Antibody Fv designs against a BolA family transcriptional regulator

The target was a BolA family transcriptional regulator from Pseudomonadota.

Target sequence: MMEPDAIRALLQTGLNEADVEVVGDGRHFQARIVTPDFEGIPLLRRHRMVYDLLQTHIDGDVLHAISMRTLTPAQAAAEQD

Starting Fv, with heavy (HC) and light (LC) chains each numbered sequentially: VH: QVQLVQSGAEVKKPGSSVKVSCKASGGLLAIYTISWVRQAPGQGLEWMGWIFSLFNTKNYAQKFQGRVIITADESSNTAYMELNSLKSEDTAVYYCAKVRNDDGDEIVYSFNGPLDIWGQGTMVTVSS VL: DIVLTQTPLSLPVSLGDQASISCRSSQSVPNYNGNYYLHWYLQKPGQSPKLLIYKASNRFSGVPDRFSGSGSGTDFTLKISRVEAEDLGVYFCSQTSKSPRLTFGAGTKLELK

Here is the predicted structure of the unmutated complex.
């Protein structure tokens, strides 16, 4: 079982200037990730970048499911009122 | 709709290997977890392993460690299950099946979950 | 390892009967946000298994409302309110809460008397 804060820390450490929100139940997680590292990167490649930071936890049967929302700072700004 | 179509039936001798293919259509195989499940004649279902090729990750059931190799070829949208050192008790129908992705506003990558789409099955008979 | 025990192994019915199939787990199936990762499949003769019920009580797309699932912890039930000819076959329960292992019950054959 893994805490959302542990996933958040892995992603924040692995991505430049990342704003990361993670919720979950220990096995099934939803992540929202905003980083300039996604600029110019297509959606599935962004998800591969995120996975590479979590790979040992998926391989070790820690994560059963994850959804990802991967945004540049410009994209995140466009979502806010 | 995603569909999974498997290669045809095979007859094998003990000690040989078999490689079963599972081609996806109507969806990108790389973003799905593909499980392999077998069923011996008159018997129940037995999970063998899974692959999620976008993330280059796979897991095998302990019983099949060392004998099973599960792979995927993204260019042909096809997964493969190879079983080595065949024995008569490996006679079974072999299924590939896709793990159900949860509904939502965003892509959910599910590595574990119910199997919502199944291939038609591949009969593998191992006899001398 | 979680072992799933189905009862009965054979269930003879007449068309129109109510049918009830039990799946008992050797360990409590974890509750993830109100979801028990226990599922039901039907395998008709000569066909691949098909998903019927997922997460204990959710009907999969296209499954008639005469099928219902319930249960928690170690005890799960599949009910068919009025059996029809297309419902005949073998029913399997399965759990996916203890990964990477996916386990199946031994099956319950629903067949005509």
């Amino acid at each position: 079982m893994m805490e959302p804060d542990a996933i958040r820390a892995l992603l924040q450490t692995g991505l430049n200037e990342a704003d990361v929100e993670v919720v979950g139940d220990g096995r099934h997680f939803q992540a929202r990730i905003v980083t300039p590292d996604f600029e110019g990167i297509p959606l599935l490649r962004r998800h591969r970048m995120v996975y590479d930071l979590l790979q040992t936890h998926i391989d070790g049967d820690v994560l059963h499911a994850i959804s990802m929302r991967t945004l540049t700072p410009a994209q995140a700004a466009a979502e806010q009122d | 709709q995603v569909q999974l179509v498997q290669s045809g039936a095979e007859v094998k001798k003990p000690g040989s290997s078999v490689k079963v293919s599972c081609k996806a259509s109507g969806g990108l195989l790389a973003i799905y977890t593909i499980s392999w499940v077998r069923q011996a004649p008159g018997q129940g279902l037995e999970w063998m392993g899974w692959i999620f090729s976008l993330f280059n990750t796979k897991n095998y059931a302990q019983k099949f460690q060392g004998r099973v190799i599960i792979t995927a070829d993204e260019s042909s949208n096809t997964a493969y299950m190879e079983l080595n050192s065949l024995k008569s008790e490996d006679t079974a129908v072999y299924y590939c099946a896709k793990v159900r992705n949860d509904d939502g506003d965003e892509i959910v990558y599910s590595f574990n979950g119910p199997l919502d789409i199944w291939g038609q099955g591949t009969m593998v008979t191992v006899s001398s | 390892d979680i072992v799933l025990t189905q009862t009965p192994l054979s269930l003879p019915v007449s068309l129109g009967d109510q049918a009830s199939i039990s799946c008992r787990s050797s360990q409590s199936v974890p509750n993830y946000n109100g979801n028990y990762y226990l599922h039901w499949y039907l395998q008709k003769p000569g066909q691949s298994p098909k998903l019927l019920i997922y997460k204990a009580s959710n009907r999969f797309s296209g499954v008639p409302d005469r099928f219902s699932g319930s249960g928690s912890g170690t005890d799960f039930t599949l009910k068919i309110s009025r059996v029809e000819a297309e419902d005949l076959g073998v029913y399997f329960c399965s759990q996916t809460s203890k990964s990477p292992r996916l386990t199946f019950g031994a099956g319950t054959k629903l067949e005509l008397k």

All structures here were predicted, and every statement about binding came from computation rather than measurement.

Design 1. HC Ile31Phe/Tyr109Leu was made on the starting Fv. HC Ile31 had rested against target Leu44, while HC Tyr109 had lain against target His47 and Ile66, hydrogen bonding to the first and pairing backbones with the second. Computed binding went down sharply, and both changes were dropped. No reliable pose emerged, so neither change could be singled out.

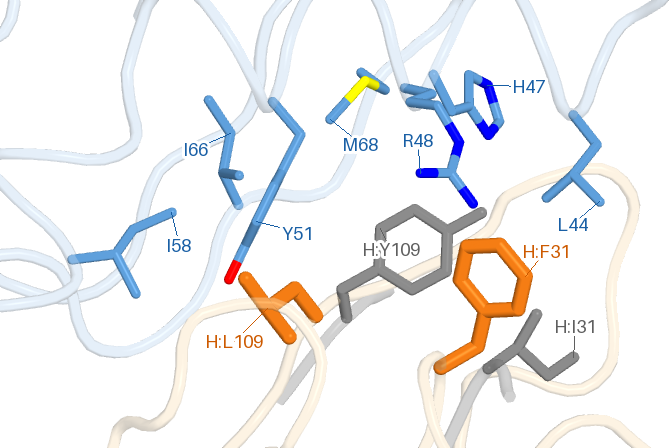
HC Ile31Phe/Tyr109Leu near target Leu44, His47 and Ile66, with old side chains gray, new ones orange and target residues blue. Here and below, any dashes link polar atoms that lie close in one sampled model; the text goes by what most predictions agree on, which may be fewer bonds.

Design 2. HC Asn112Asp was combined with LC Lys98Glu/Pro100Leu. HC Asn112 in CDR-H3 had touched target His64 and paired backbones with it. In CDR-L3, LC Lys98 had lacked a steady partner and LC Pro100 had grazed target Asp61. The design scored far above the start, and all three changes were kept. HC Asp112 hydrogen bonded to target His28 and His64, and LC Leu100 settled against that same His64. LC Glu98 formed a salt bridge with target Arg27 and a backbone hydrogen bond to target His64. Acidic groups probably suited this arginine and histidine patch, though no change was tested alone.

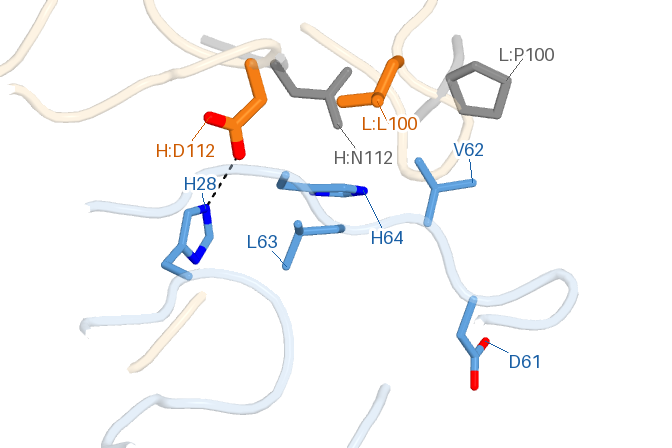
HC Asn112Asp and LC Pro100Leu with target His28, Asp61 and His64.

Design 3. LC Phe60Leu altered a CDR-L2 residue with no steady target contact. The result was expected to be a weaker binder than the best design so far and was set aside. The leucine found no partner either. A hydrogen bond from LC Tyr37 to target His28 disappeared, but the contacts did not clearly explain the decline.

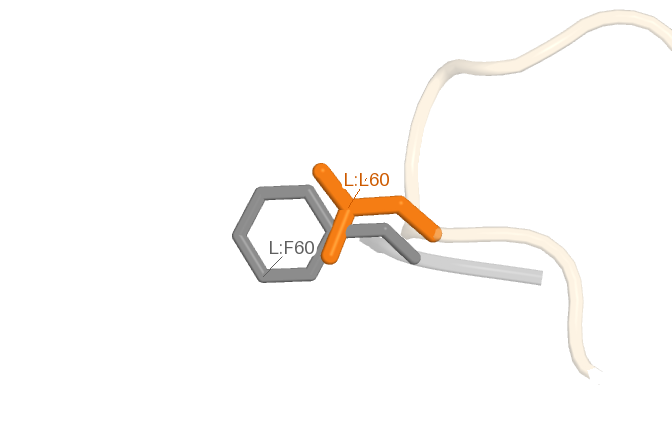
LC Phe60Leu, with no target residue close enough to draw.

Design 4. HC Asp112Glu was paired with LC Tyr32Pro/Leu100Glu. HC Asp112 had bonded to target His28 and His64, LC Tyr32 in CDR-L1 had covered target Asp25, Arg27 and His28, and LC Leu100 had met target His64. Computed binding fell steeply, and nothing was kept. HC Glu112 only brushed target His64, LC Pro32 retained just target Asp25, and LC Glu100 had no steady contact. Negative charge apparently could not substitute for fit at this patch, although the proline may also have distorted its loop.

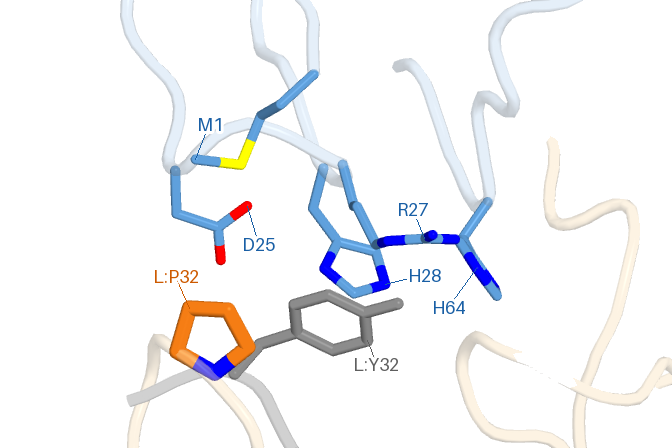
LC Tyr32Pro with target Asp25, Arg27 and His28.

Design 5. HC Phe111Leu came with LC Tyr32Val. HC Phe111 had pressed against target Leu63 and His64, and LC Tyr32 against target Asp25, Arg27 and His28. The pair scored below the best design so far and was dropped. HC Leu111 preserved a backbone hydrogen bond with target His64 but lost the packing, and LC Val32 no longer reached target Arg27. The smaller side chains probably covered these loops less well than the rings had.

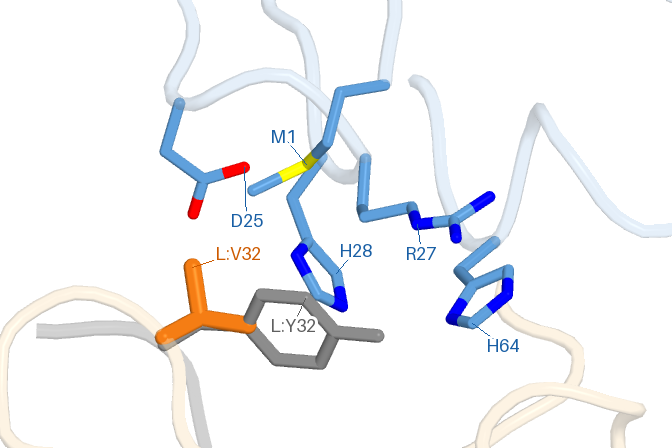
LC Tyr32Val with target Asp25, Arg27 and His28.

Design 6. LC Tyr32Arg alone replaced the ring lying across target Asp25, Arg27 and His28. Computed binding went down, so the tyrosine stayed. The arginine gained a salt bridge with target Glu3 and still touched target Asp25, but left the other two residues. The new ion pair apparently did not repay the lost ring packing.

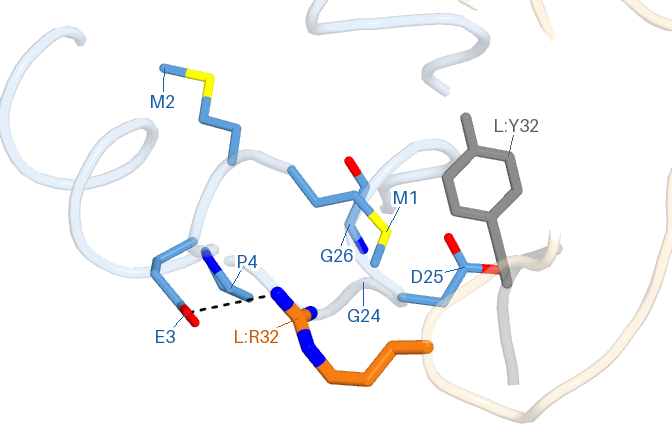
LC Tyr32Arg near target Glu3 and Asp25, with the old binder laid onto the new pose.

Design 7. HC Thr57Lys changed a CDR-H2 residue that had touched target Tyr51 at the start but had no steady contact in the best design so far. The variant was expected to be a stronger binder and was carried forward. The lysine lay along target Tyr51 and hydrogen bonded both to it and to the backbone of target Gly60. Nearby, HC Phe55 regained contact with target Arg48. Lysine's length probably let it pack against the ring while its amine reached acceptors beyond the range of threonine.

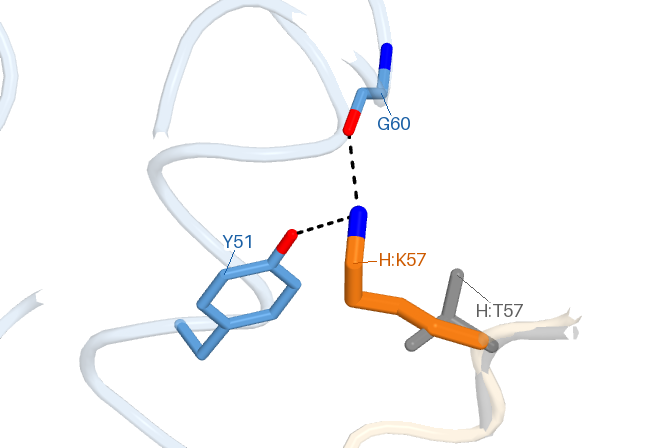
HC Thr57Lys with target Tyr51 and Gly60.

Design 8. HC Asp102Pro/Ser110Thr altered CDR-H3, where HC Asp102 had no steady partner and HC Ser110 had skimmed target His64 and Ala65. Computed binding went up, and both changes were retained. HC Thr110 packed against target Ala65, while HC Pro102 made no steady contact. The added methyl group may have improved the fit, or the proline may have stiffened the loop; their effects were not separated.

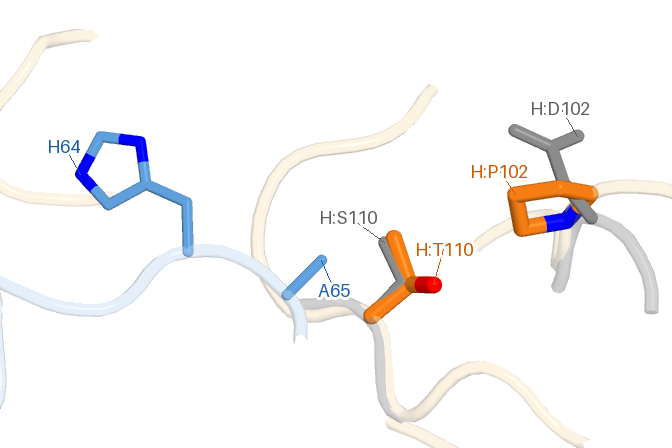
HC Asp102Pro/Ser110Thr with target His64 and Ala65.

Design 9. HC Leu54Phe enlarged a CDR-H2 residue that had touched target Leu44 and made a backbone hydrogen bond to target Arg48. It scored about level with the best design so far and was not adopted. The phenylalanine kept both contacts and added packing against that arginine, but HC Ile31 lost target Leu44, HC Phe55 lost target Arg48, and HC Phe111 traded target Leu63 for Tyr51. Gains and losses seemed to cancel.

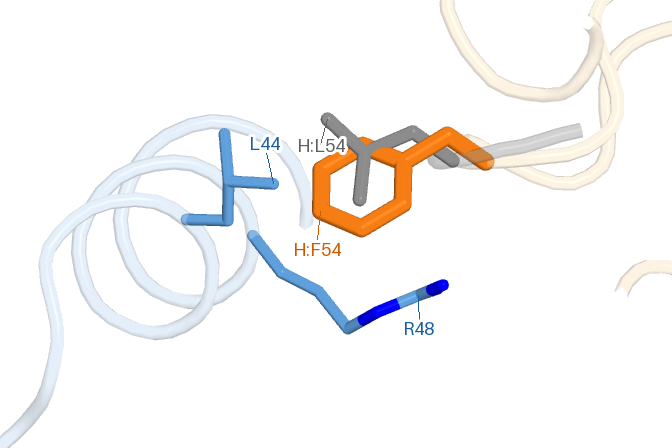
HC Leu54Phe with target Leu44 and Arg48.

Design 10. HC Val99Ile lengthened a CDR-H3 side chain without steady target contact. Computed binding was essentially unchanged, and the valine stayed. The isoleucine also lacked a partner, which probably explained the indifference, although HC Thr110 lost its packing against target Ala65.

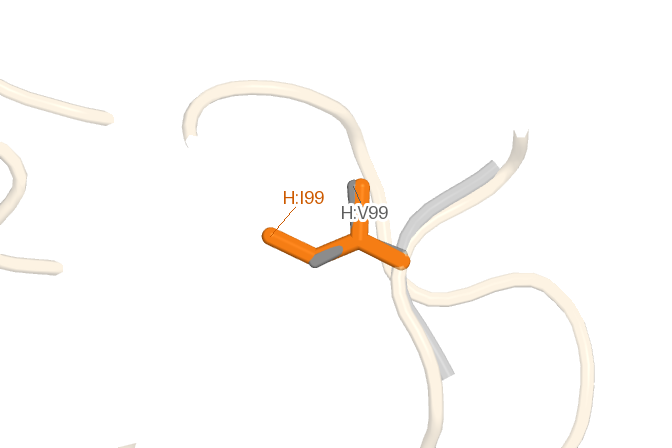
HC Val99Ile, with no target residue near enough to show.

Design 11. LC Tyr37His replaced the CDR-L1 tyrosine that had hydrogen bonded to target His28. Predicted binding held about steady, and the change was not kept. The new histidine only grazed target His28, while LC Tyr32 gained a hydrogen bond to target His64. Either the original bond mattered little or the new one compensated.

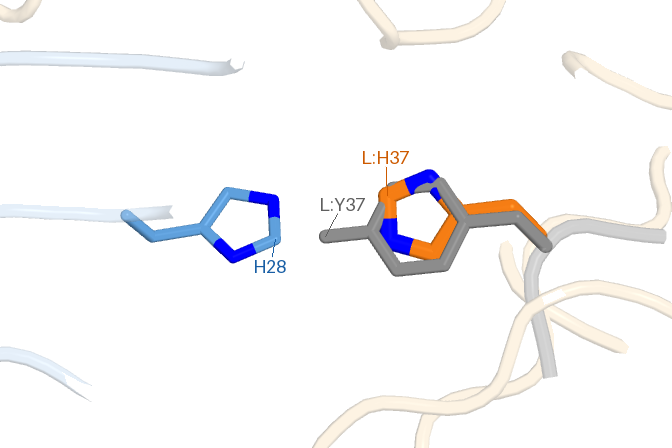
LC Tyr37His with target His28.

Design 12. HC Tyr109Ser was joined by LC Tyr37Phe. HC Tyr109 had packed against target His47 and Ile66 and bonded to both, and LC Tyr37 had bonded to target His28. The design scored far below the best design so far and was discarded. HC Ser109 kept the backbone pairing with target Ile66 and bonded to target Tyr51, but lost the packing and the link to target His47. LC Phe37 still touched target His28, while HC Leu54 and HC Phe55 lost contacts with target Arg48. Since LC position 37 had tolerated histidine, removal of the HC Tyr109 ring was the likelier cause.

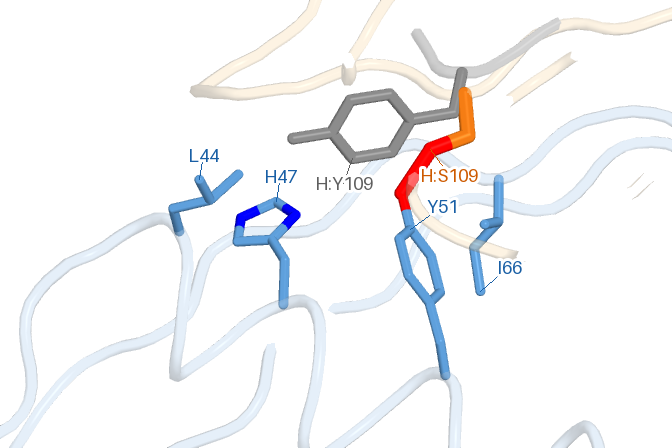
HC Tyr109Ser with target His47, Tyr51 and Ile66.

Design 13. In HC Phe55Ile/Asp112Tyr, the old phenylalanine had nestled among target His47, Arg48, Tyr51 and Met68, and the aspartate had bonded to target His28 and His64. A much weaker binder was predicted, and neither change was kept. HC Ile55 touched only target Tyr51 and Ile58, and HC Lys57 lost its hold on target Tyr51. HC Tyr112 packed against target His28 and His64 but bonded only to the former. Poorer filling beside the target helix and the lost hydrogen bonds may both have contributed.

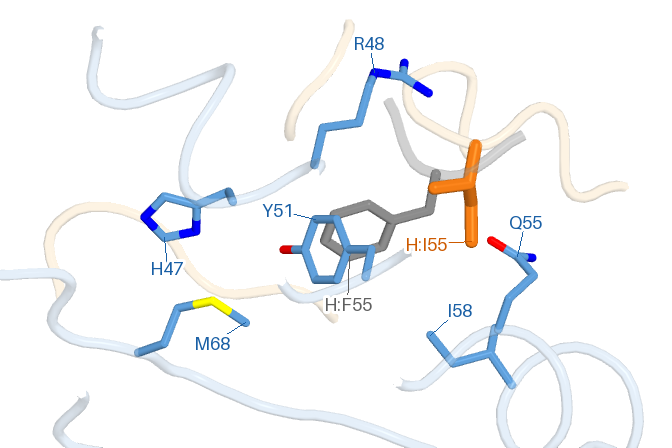
HC Phe55Ile with target His47, Arg48, Tyr51, Ile58 and Met68.

Design 14. HC Leu28Phe/Asp112His was combined with LC Tyr32Val. HC Leu28 had brushed target Leu44, HC Asp112 had bridged target His28 and His64, and LC Tyr32 had covered target Met1, Arg27 and His28. Computed binding went down, and the set was dropped. HC Phe28 made no steady contact, HC His112 engaged only target His64, and LC Val32 kept only target His28. Thinner contact around target Arg27 and His28 was a plausible reason.

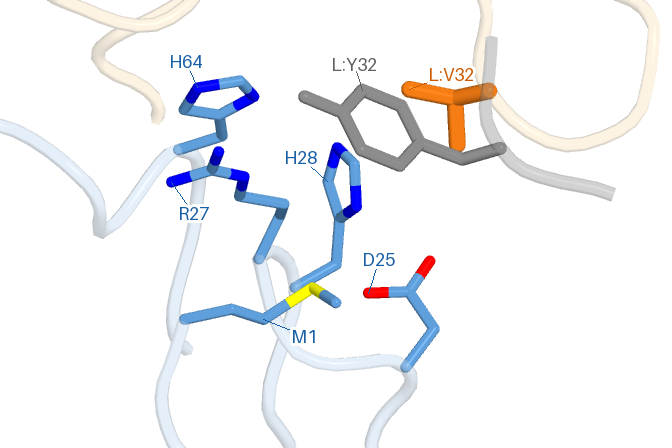
LC Tyr32Val with target Met1, Arg27 and His28.

Design 15. HC Phe55Asn came with LC Tyr37His. HC Phe55 had sat among target His47, Arg48, Tyr51 and Met68, and LC Tyr37 had bonded to target His28. This scored below the best design so far and was not retained. HC Asn55 hydrogen bonded to target Gln55 but kept only Tyr51 of its former partners, and LC His37 hardly reached target His28. Because the LC change alone had been neutral, the missing HC Phe55 ring was probably responsible.

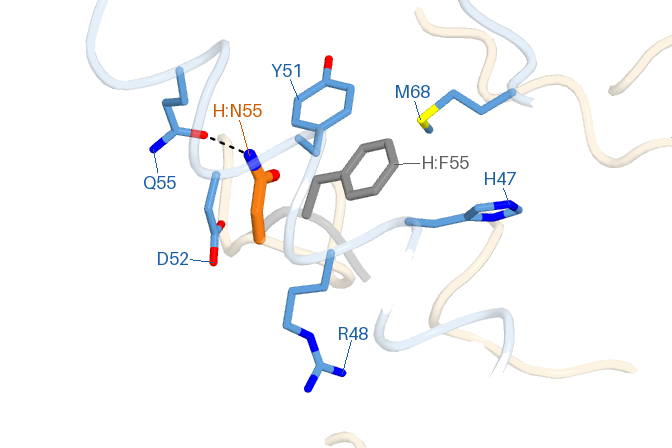
HC Phe55Asn with target His47, Arg48, Tyr51, Gln55 and Met68.

Design 16. HC Glu106Tyr/Phe111Val changed two CDR-H3 residues. The glutamate had lightly touched target Gln30, Ser67, Met68 and Arg69, and the phenylalanine had rested on target Leu63 and His64. Computed binding went far down, and both were reverted. HC Tyr106 packed against and bonded to target Arg69, while HC Val111 held target His64 but lost Leu63. HC Lys57 also left target Tyr51. As in design 5, a smaller residue at HC 111 may have been costly, though neither design isolated it.

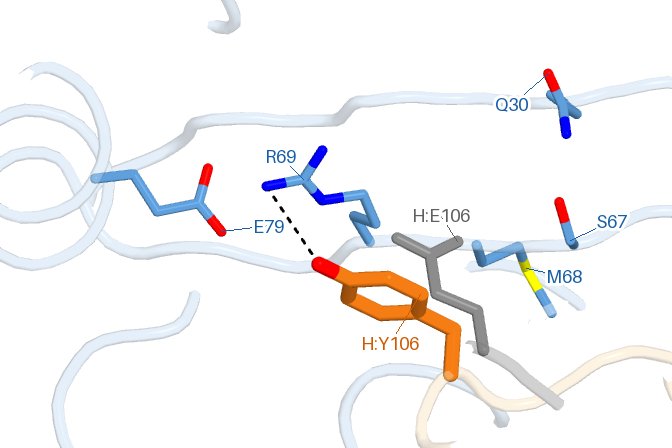
HC Glu106Tyr with target Gln30, Ser67, Met68 and Arg69.

The best design overall was design 8, carrying HC Thr57Lys/Asp102Pro/Ser110Thr/Asn112Asp and LC Lys98Glu/Pro100Leu. It was expected to be a far stronger binder than the start, and its interface was predicted with confidence.

Final sequence: VH: QVQLVQSGAEVKKPGSSVKVSCKASGGLLAIYTISWVRQAPGQGLEWMGWIFSLFNKKNYAQKFQGRVIITADESSNTAYMELNSLKSEDTAVYYCAKVRNPDGDEIVYTFDGPLDIWGQGTMVTVSS VL: DIVLTQTPLSLPVSLGDQASISCRSSQSVPNYNGNYYLHWYLQKPGQSPKLLIYKASNRFSGVPDRFSGSGSGTDFTLKISRVEAEDLGVYFCSQTSESLRLTFGAGTKLELK

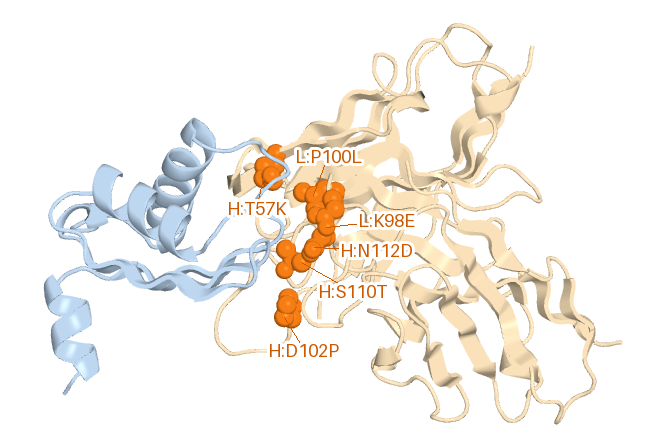
The whole final complex, with the target pale blue, the binder pale orange and side chains that differ from the start as orange spheres.

The predictions favored an interface carried by aromatic rings: HC Phe55 among target His47, Arg48, Tyr51 and Met68; HC Tyr109 on target His47 and Ile66; HC Phe111 on target Leu63 and His64; and LC Tyr32 over target Arg27 and His28. Backbone pairing from CDR-H3 to target His64 and Ile66 accompanied this packing but did not appear sufficient without it.

Around the rings, the predictions favored a long hydrogen bond donor, lysine, at HC 57 facing target Tyr51 and Gly60. At target Arg27, His28 and His64, they favored a short acid at HC 112, an acid at LC 98 and a hydrophobic leucine at LC 100, taken as a set. HC Pro102 and HC Thr110 were likewise favored as a pair.

The single changes at HC 54, HC 99 and LC 37 were tolerated without predicted gain, whereas LC Phe60Leu lowered computed binding despite lacking target contact. The main thing to avoid was trading any of the four central rings for a non-aromatic side chain, since every design that did so scored lower, even when it gained a hydrogen bond or salt bridge.